The target was bacterial thioredoxin.

Target sequence: MISTSDANFEAEVLQSDVPVLVDFWAEWCGPCKMIAPILDEIAGEFEGRVKVAKLNIDENSTTPPKYGVRGIPTLMLFKNGEVDATQVGALSKSQLVNFLNDNL

Starting nanobody (VHH), numbered sequentially along the chain: QLQLVESGGGLVQPGGSLRLSCEASGFKYRTDVSGWYRQAPGKQRELVAYILSDGSTHYADSVKGRFTISRDNAKNTVYLQMNSLRPEDTAIYYCAKGDTDYTGVVTIYWGKGTPVTVSS

A model of the two together, with the target as the first chain:
């Protein structure tokens, strides 16, 4: 799982040849920490089909408002520079796998 | 109906003190985190401090030892005591609250901001 920022979001996410699942999170967010290990597992299982990235909303204040992020955790699937699908809240691994299978 | 109202900002000399207040109203769920952010002109908004429901606190390095966050749950109010103020503390200060629902979503609510000017 990679870290993205306001500075590299265009190159790492919008210009990626592979779909990117972006996790918007913060250190104070308990539910965010609960899904982090699940996202690490998914990043390995979907290697080559999706990149899993995270963006800390406290360290990066420009990108979250551009995409209307009002609550966390928020997972956004980017394809070809556009938001393809969004999931908000702490999901189980099976829910996340289904979300990716339905949208990849 | 959900509102966060900051107060206590103003003009102060370097070395002075201010106490910011943030009163919350209309919240139906438990607030798990409350915090203060600031934004100086032309800069990104930055985290200043937060306090969790268990009372634990976090401070940005730039304010550690000078600022204290606290909470009065009976008044639904969060405070930021700012001591030993410096010109670089000049910014609009925003209150924020994270409220966690049963689905594990922490929704972030923002106040309108209160300006603080530290003028030498």
């Amino acid at each position: 799982m990679i870290s993205t920022s306001d500075a590299n979001f265009e190159a790492e996410v919008l210009q990626s040849d592979v779909p990117v699942l972006v996790d918007f999170w913060a250190e104070w967010c308990g539910p965010c920490k609960m899904i982090a290990p699940i996202l690490d597992e998914i990043a390995g299982e979907f290697e080559g089909r999706v990149k899993v990235a995270k963006l800390n909303i406290d360290e990066n204040s420009t990108t979250p408002p551009k995409y209307g992020v009002r609550g966390i955790p928020t997972l956004m699937l980017f394809k070809n520079g556009e938001v393809d699908a969004t999931q908000v809240g702490a999901l189980s691994k099976s829910q996340l796998v289904n979300f990716l299978n339905d949208n990849l | 109906q959900l509102q966060l109202v900051e107060s206590g900002g103003g003009l102060v000399q370097p070395g002075g003190s201010l106490r910011l207040s943030c009163e919350a109203s209309g919240f139906k769920y438990r607030t798990d985190v409350s915090g203060w952010y600031r934004q100086a002109p032309g800069k990104q908004r930055e985290l200043v401090a937060y306090i969790l429901s268990d009372g634990s606190t976090h401070y940005a390095d730039s304010v550690k030892g000078r600022f204290t966050i606290s909470r009065d749950n009976a008044k639904n109010t969060v405070y930021l005591q700012m001591n030993s103020l410096r010109p670089e503390d000049t910014a609009i200060y925003y209150c924020a609250k994270g409220d966690t629902d049963y689905t594990g979503v922490v929704t972030i609510y923002w106040g309108k901001g209160t300006p603080v000017t530290v003028s030498s």

All structures and binding outcomes here are computed predictions, with no affinity measurements behind them.

## Design 1: L52F

Leu52, in the binder's CDR2, only grazed the target's Trp28. With L52F, predicted affinity fell sharply against the starting sequence, which was the reference (the best design so far). Phe52 could not be placed reliably, so its contacts were unknown. The larger, rigid ring may have lacked room.

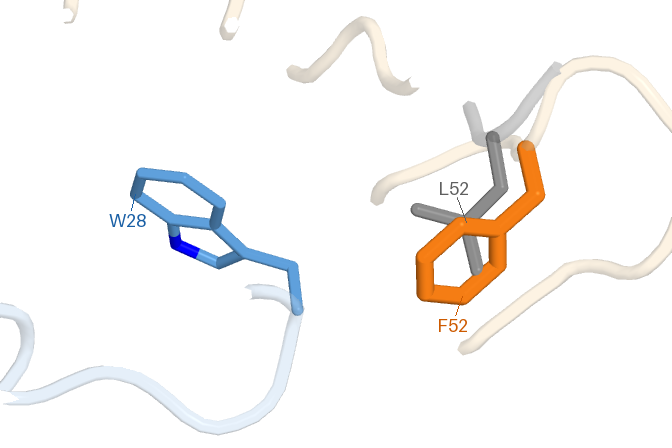
L52F beside target Trp28, with the old side chain in gray, the new one in orange and the target in blue. Each close-up shows one of several predicted models, with close polar atoms joined by dashes; the description keeps to bonds found in a majority of the models.

## Design 2: V33Q

V33Q replaced a CDR1 valine that lay against the target's Trp28. The predicted effect was strongly negative. No dependable geometry emerged for Gln33, but a polar amide could be costly beside the largely nonpolar indole if it gave up water without finding a hydrogen-bond partner.

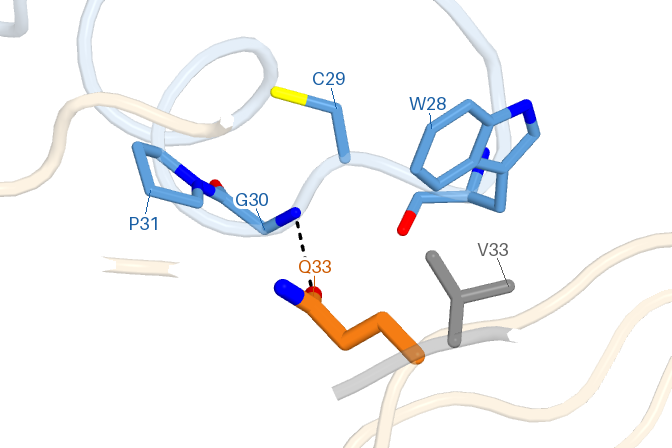
V33Q with target residues Trp28 through Pro31.

## Design 3: V105D

In CDR3, Val105 rested on the target's Gly71 and Val88. Substituting aspartate brought a large fall in predicted affinity. The placement of Asp105 was too uncertain to read contacts from, although a charged carboxylate would plausibly be a poor neighbor for the target's hydrophobic Val88.

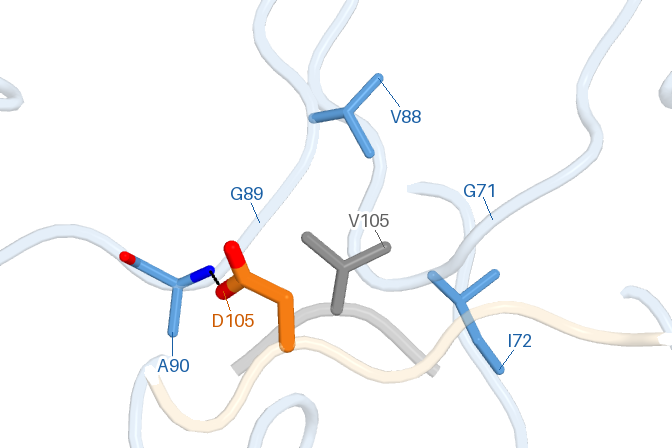
V105D near target Gly71, Ile72, Val88, Gly89 and Ala90.

## Design 4: V105P

V105P put proline at the same position, where valine met the target's Gly71 and Val88. Predicted affinity again dropped steeply. Pro105 kept both contacts and added target Gly89, so lost packing did not explain the result. Proline restricts backbone angles and has no amide hydrogen, which may have strained this part of CDR3.

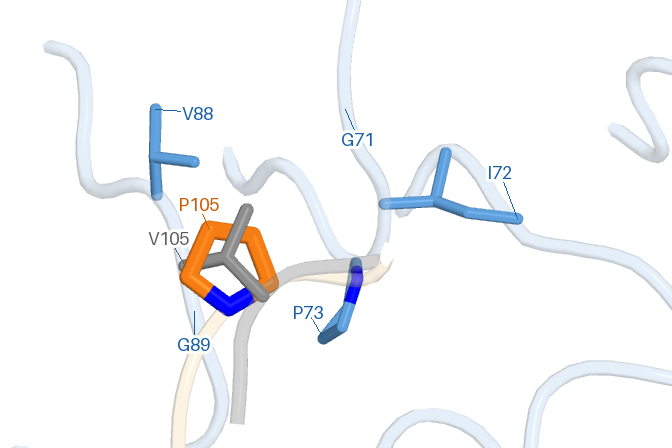
V105P among target Gly71, Ile72, Pro73, Val88 and Gly89.

## Design 5: V106L

The next CDR3 residue, Val106, touched the target's Trp28 and Pro31 and shared a backbone hydrogen bond with its Ile72. V106L had a negative predicted effect. Leu106 retained that bond and the Trp28 contact, but exchanged Pro31 for Cys29 and Ile72. The longer side chain probably fitted less well than compact valine.

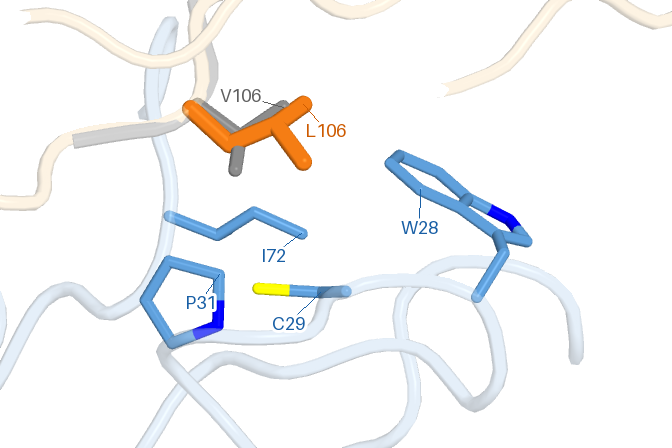
V106L with target Trp28, Cys29, Pro31 and Ile72.

## Design 6: V33M

V33M exchanged the short, branched valine touching target Trp28 for a longer, unbranched side chain. Predicted affinity rose, and this design became the reference. Met33 still contacted Trp28, while the binder's framework Gln44 lost its hydrogen bond to target Asp6. With no new partner to explain the gain, a better fit seemed likely: methionine is flexible, and its polarizable sulfur often sits favorably against aromatic rings.

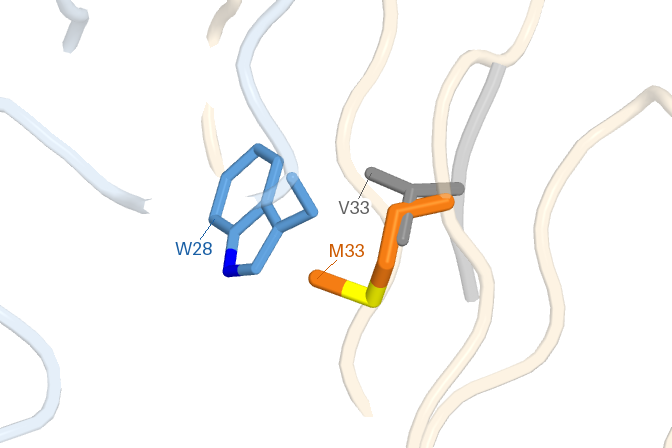
V33M next to target Trp28.

## Design 7: V106F

With Met33 carried forward, the binder's Val106 contacted target Trp28, Cys29 and Pro31 and remained backbone-bonded to Ile72. Changing it to phenylalanine lowered predicted affinity greatly. Phe106 preserved every one of those interactions, so the partners alone gave no explanation. Accommodating a bulky ring while the backbone stayed paired with the target may have introduced strain.

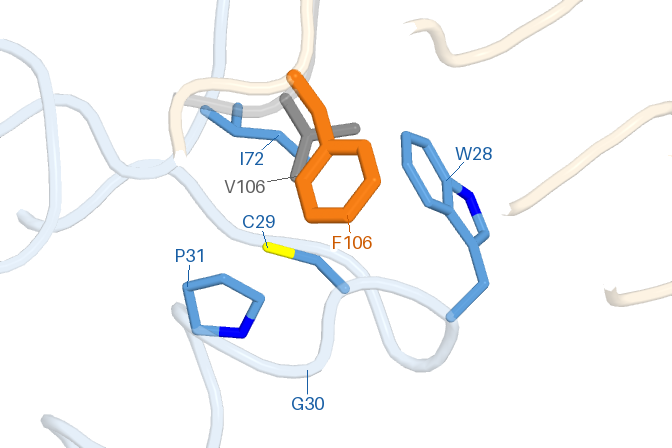
V106F alongside target Trp28 through Pro31 and Ile72.

## Design 8: V106L

V106L was also made in the Met33 reference, replacing the valine that lay against target Trp28, Cys29 and Pro31. Predicted affinity fell. As before, Leu106 touched Trp28, Cys29 and Ile72 and held the backbone bond to Ile72, but missed Pro31. The repeat suggested that the preference for valine held with either Val33 or Met33 in the binder.

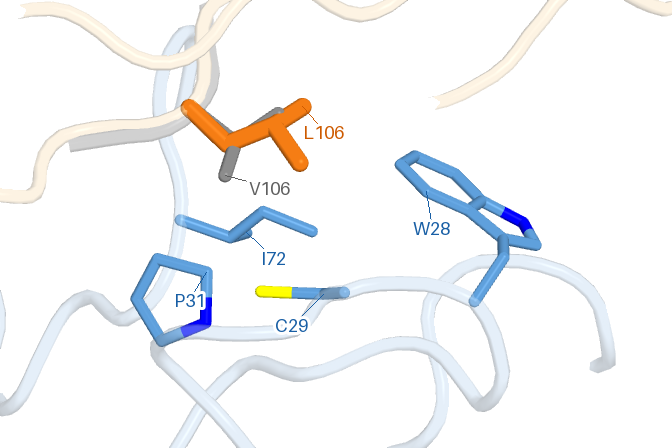
V106L in the Met33 background, with target Trp28, Cys29, Pro31 and Ile72.

## Design 9: M33I

M33I placed a branched hydrophobic residue where methionine met the target's Trp28. The predicted effect was large and negative. Ile33 still touched Trp28, and the binder's Gln44 even recovered its hydrogen bond to target Asp6. Hydrophobicity was apparently not enough here. Isoleucine, like valine, branches close to the backbone and may have lacked methionine's reach and flexibility.

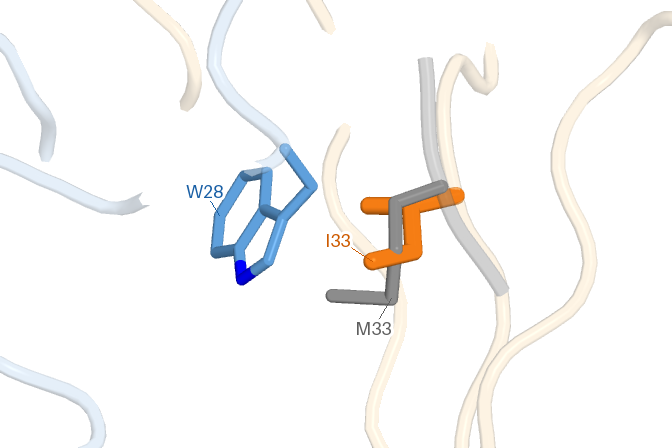
M33I against target Trp28.

## Design 10: Y50I

Tyr50 in CDR2 was another binder residue leaning on the target's Trp28. When it became isoleucine, predicted affinity declined. Ile50 maintained the contact, but a smaller aliphatic side chain probably offered the indole a less suitable surface, and it lacked the tyrosine's hydroxyl as well.

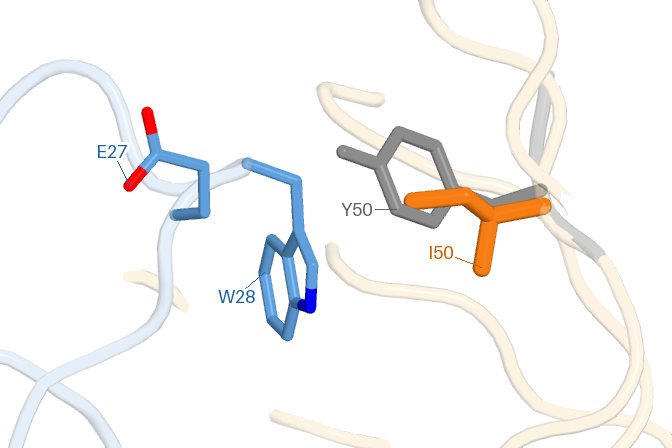
Y50I near target Glu27 and Trp28.

## Design 11: G104A

G104A added a methyl group to a CDR3 glycine that lightly brushed the target's Pro31, Ile72, Pro73, Gly89 and Ala90. Predicted affinity was essentially unchanged, and the reference kept glycine. Ala104 made firmer contact with Pro31, but any benefit was presumably small or offset by the loss of glycine's backbone freedom.

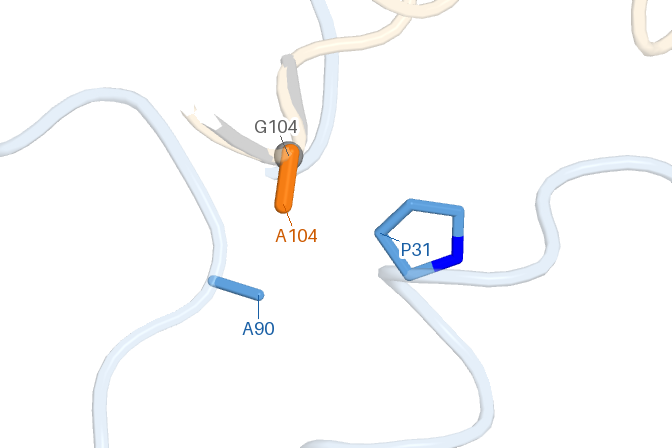
G104A with target Pro31 and Ala90.

## Design 12: M33S

M33S shortened the methionine lying on target Trp28 to a small, polar residue. A steep fall in predicted affinity followed. Ser33 remained in contact with Trp28 but likely covered much less of it. Together with valine, glutamine and isoleucine, this suggested that the position needed length and nonpolar character at once.

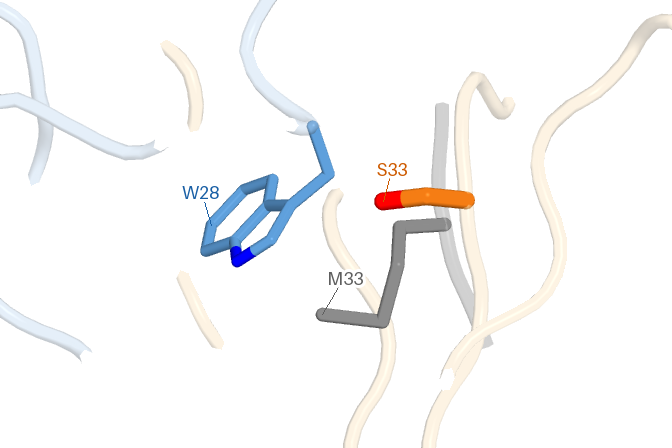
M33S beside target Trp28.

## Design 13: Y50K

Y50K introduced a positive charge in place of the tyrosine that flanked target Trp28. Its predicted effect was strongly negative. Lys50 still touched Trp28 and formed a salt bridge with target Asp58. In the binder's framework, Tyr37 stopped packing against Asp58, and the Arg45 backbone gained a hydrogen bond to target Ser61. The new polar interactions apparently could not repay the loss of the ring and the cost of partly desolvating a charge.

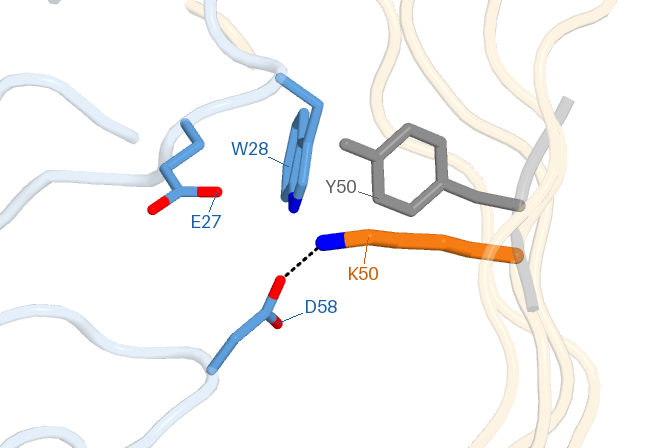
Y50K with target Glu27, Trp28 and Asp58.

## Design 14: D32I

Asp32 in CDR1 made only glancing contact with the target's Gly30 and Pro31. With D32I, predicted affinity rose, giving a new reference that carried D32I/V33M. Ile32 just reached target Trp28, and the binder's Arg45 backbone picked up a hydrogen bond to target Ser61. That bond had also appeared with Y50K, so it did not guarantee a gain. Removing a charge from the edge of a hydrophobic patch may have mattered more.

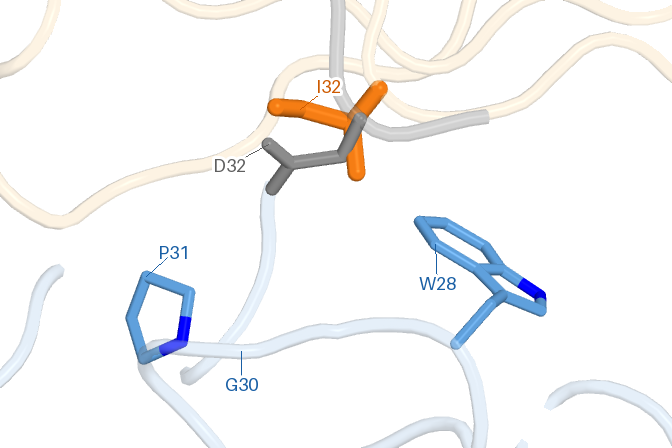
D32I near target Trp28, Gly30 and Pro31.

## Design 15: V105Y

V105Y put a large aromatic residue where valine rested on the target's Gly71 and Val88. The predicted effect was positive, and the reference became D32I/V33M/V105Y. Tyr105 kept both contacts, extended to target Ile72 and Gly89, and hydrogen-bonded to the Gly71 backbone.

Elsewhere in the binder, Ile32 settled against target Trp28 and Val106 against target Ile72, while the backbone hydrogen bond with target Ala90 passed from Gly104 to Thr103. Tyrosine probably helped by covering a surface left open by the two target glycines while also satisfying a backbone polar group, though the accompanying shifts may have contributed.

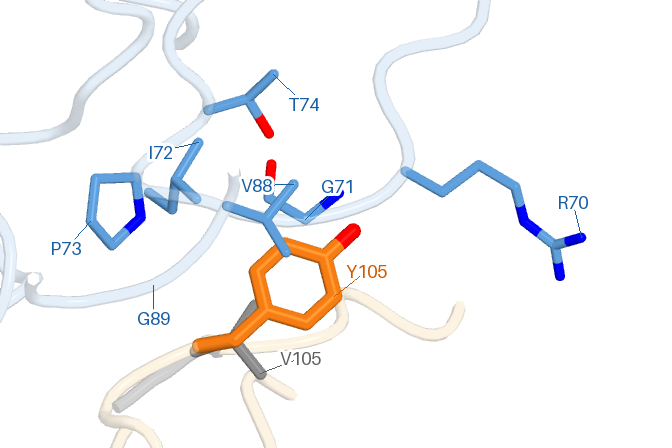
V105Y with target Arg70 through Thr74, Val88 and Gly89.

## Design 16: G104A

In the new reference, the binder's Gly104 still skimmed target Pro31, Ile72, Pro73, Gly89 and Ala90, and G104A was made again. This time predicted affinity fell. Ala104 pressed against Pro31 and Ala90, but the binder lost both the Thr103 backbone bond to Ala90 and the Val106 packing against Ile72. The CDR3 arrangement that accompanied Tyr105 seemed less able to absorb a methyl group, so a previously neutral substitution now carried a cost.

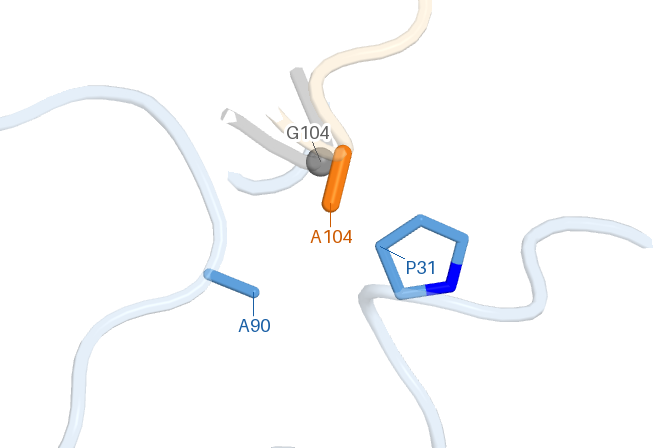
G104A in the Tyr105 background, with target Pro31 and Ala90.

## Design 17: Y50F

Y50F removed only the hydroxyl from the tyrosine next to target Trp28. The predicted effect was negative. Phe50 kept the Trp28 contact, while in CDR3 the backbone bond to target Ala90 moved back from Thr103 to Gly104 and Val106 lost its packing against target Ile72. The hydroxyl therefore appeared to matter, although it had no modelled hydrogen bond to the target and its role may have been indirect.

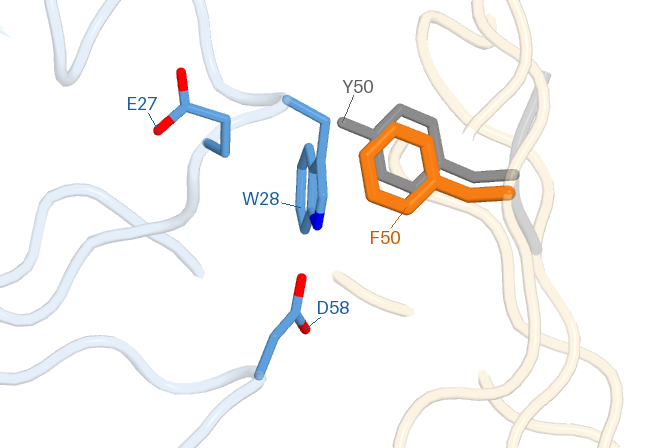
Y50F beside target Glu27, Trp28 and Asp58.

## Design 18: V106H

V106H replaced a valine that now touched the target's Trp28, Pro31 and Ile72. Predicted affinity went down. His106 kept Trp28, Pro31 and the backbone bond to Ile72, but packed against Cys29 instead of Ile72, and the binder's Ile108 gained a contact with target Gly71. As with leucine and phenylalanine, extra bulk was a likely problem, and histidine also brought polarity to a mostly nonpolar site.

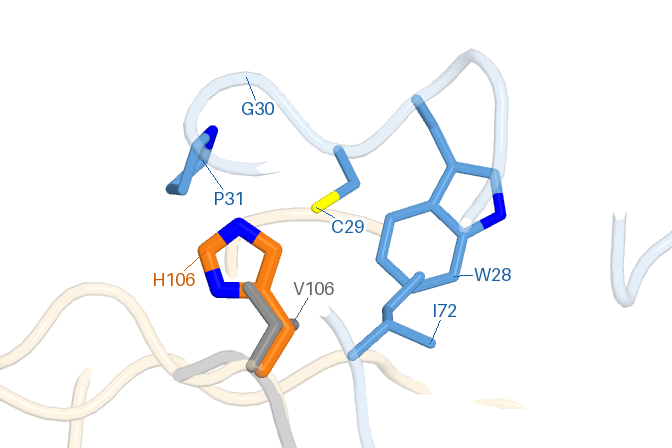
V106H among target Trp28 through Pro31 and Ile72.

## The best design and what the predictions favor

The best design overall was D32I/V33M/V105Y, from design 15. Its predicted affinity was far above that of the starting nanobody, and its interface was modelled with confidence.

Final sequence: QLQLVESGGGLVQPGGSLRLSCEASGFKYRTIMSGWYRQAPGKQRELVAYILSDGSTHYADSVKGRFTISRDNAKNTVYLQMNSLRPEDTAIYYCAKGDTDYTGYVTIYWGKGTPVTVSS

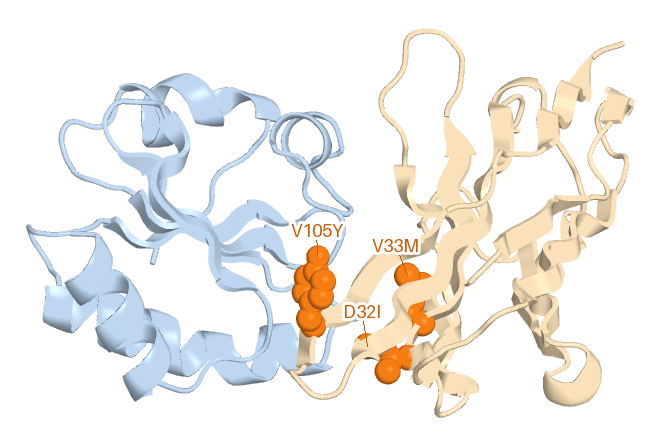
The whole final complex, with thioredoxin in pale blue, the nanobody in pale orange and the D32I/V33M/V105Y side chains as orange spheres.

The predictions favor a binder that surrounds the target's Trp28 with hydrophobic and aromatic side chains, here Ile32, Met33, Tyr50, Val106 and Ile108. Shape matters within that group. They favor isoleucine over aspartate at 32, long and flexible methionine at 33, tyrosine with its hydroxyl at 50, and compact valine at 106.

They also favor a CDR3 that pairs with the target's backbone, through Thr103 to target Ala90, Val106 to target Ile72 and Ile108 to target Arg70. Glycine suits binder position 104, and tyrosine at 105 spans the target's Gly71, Ile72, Val88 and Gly89. Framework Tyr37, Gln44 and Arg45 add hydrogen bonds to the target's Asp6, Asp58, Glu59 and Ser61, although no substitution tested their importance directly.

The predictions disfavor polar or branched replacements for Met33, lysine at 50, aspartate or proline at 105, and added bulk at 52, at 106 or, in the final background, at 104. Across these designs, a well-fitting side chain seemed to count for more than an extra contact or salt bridge.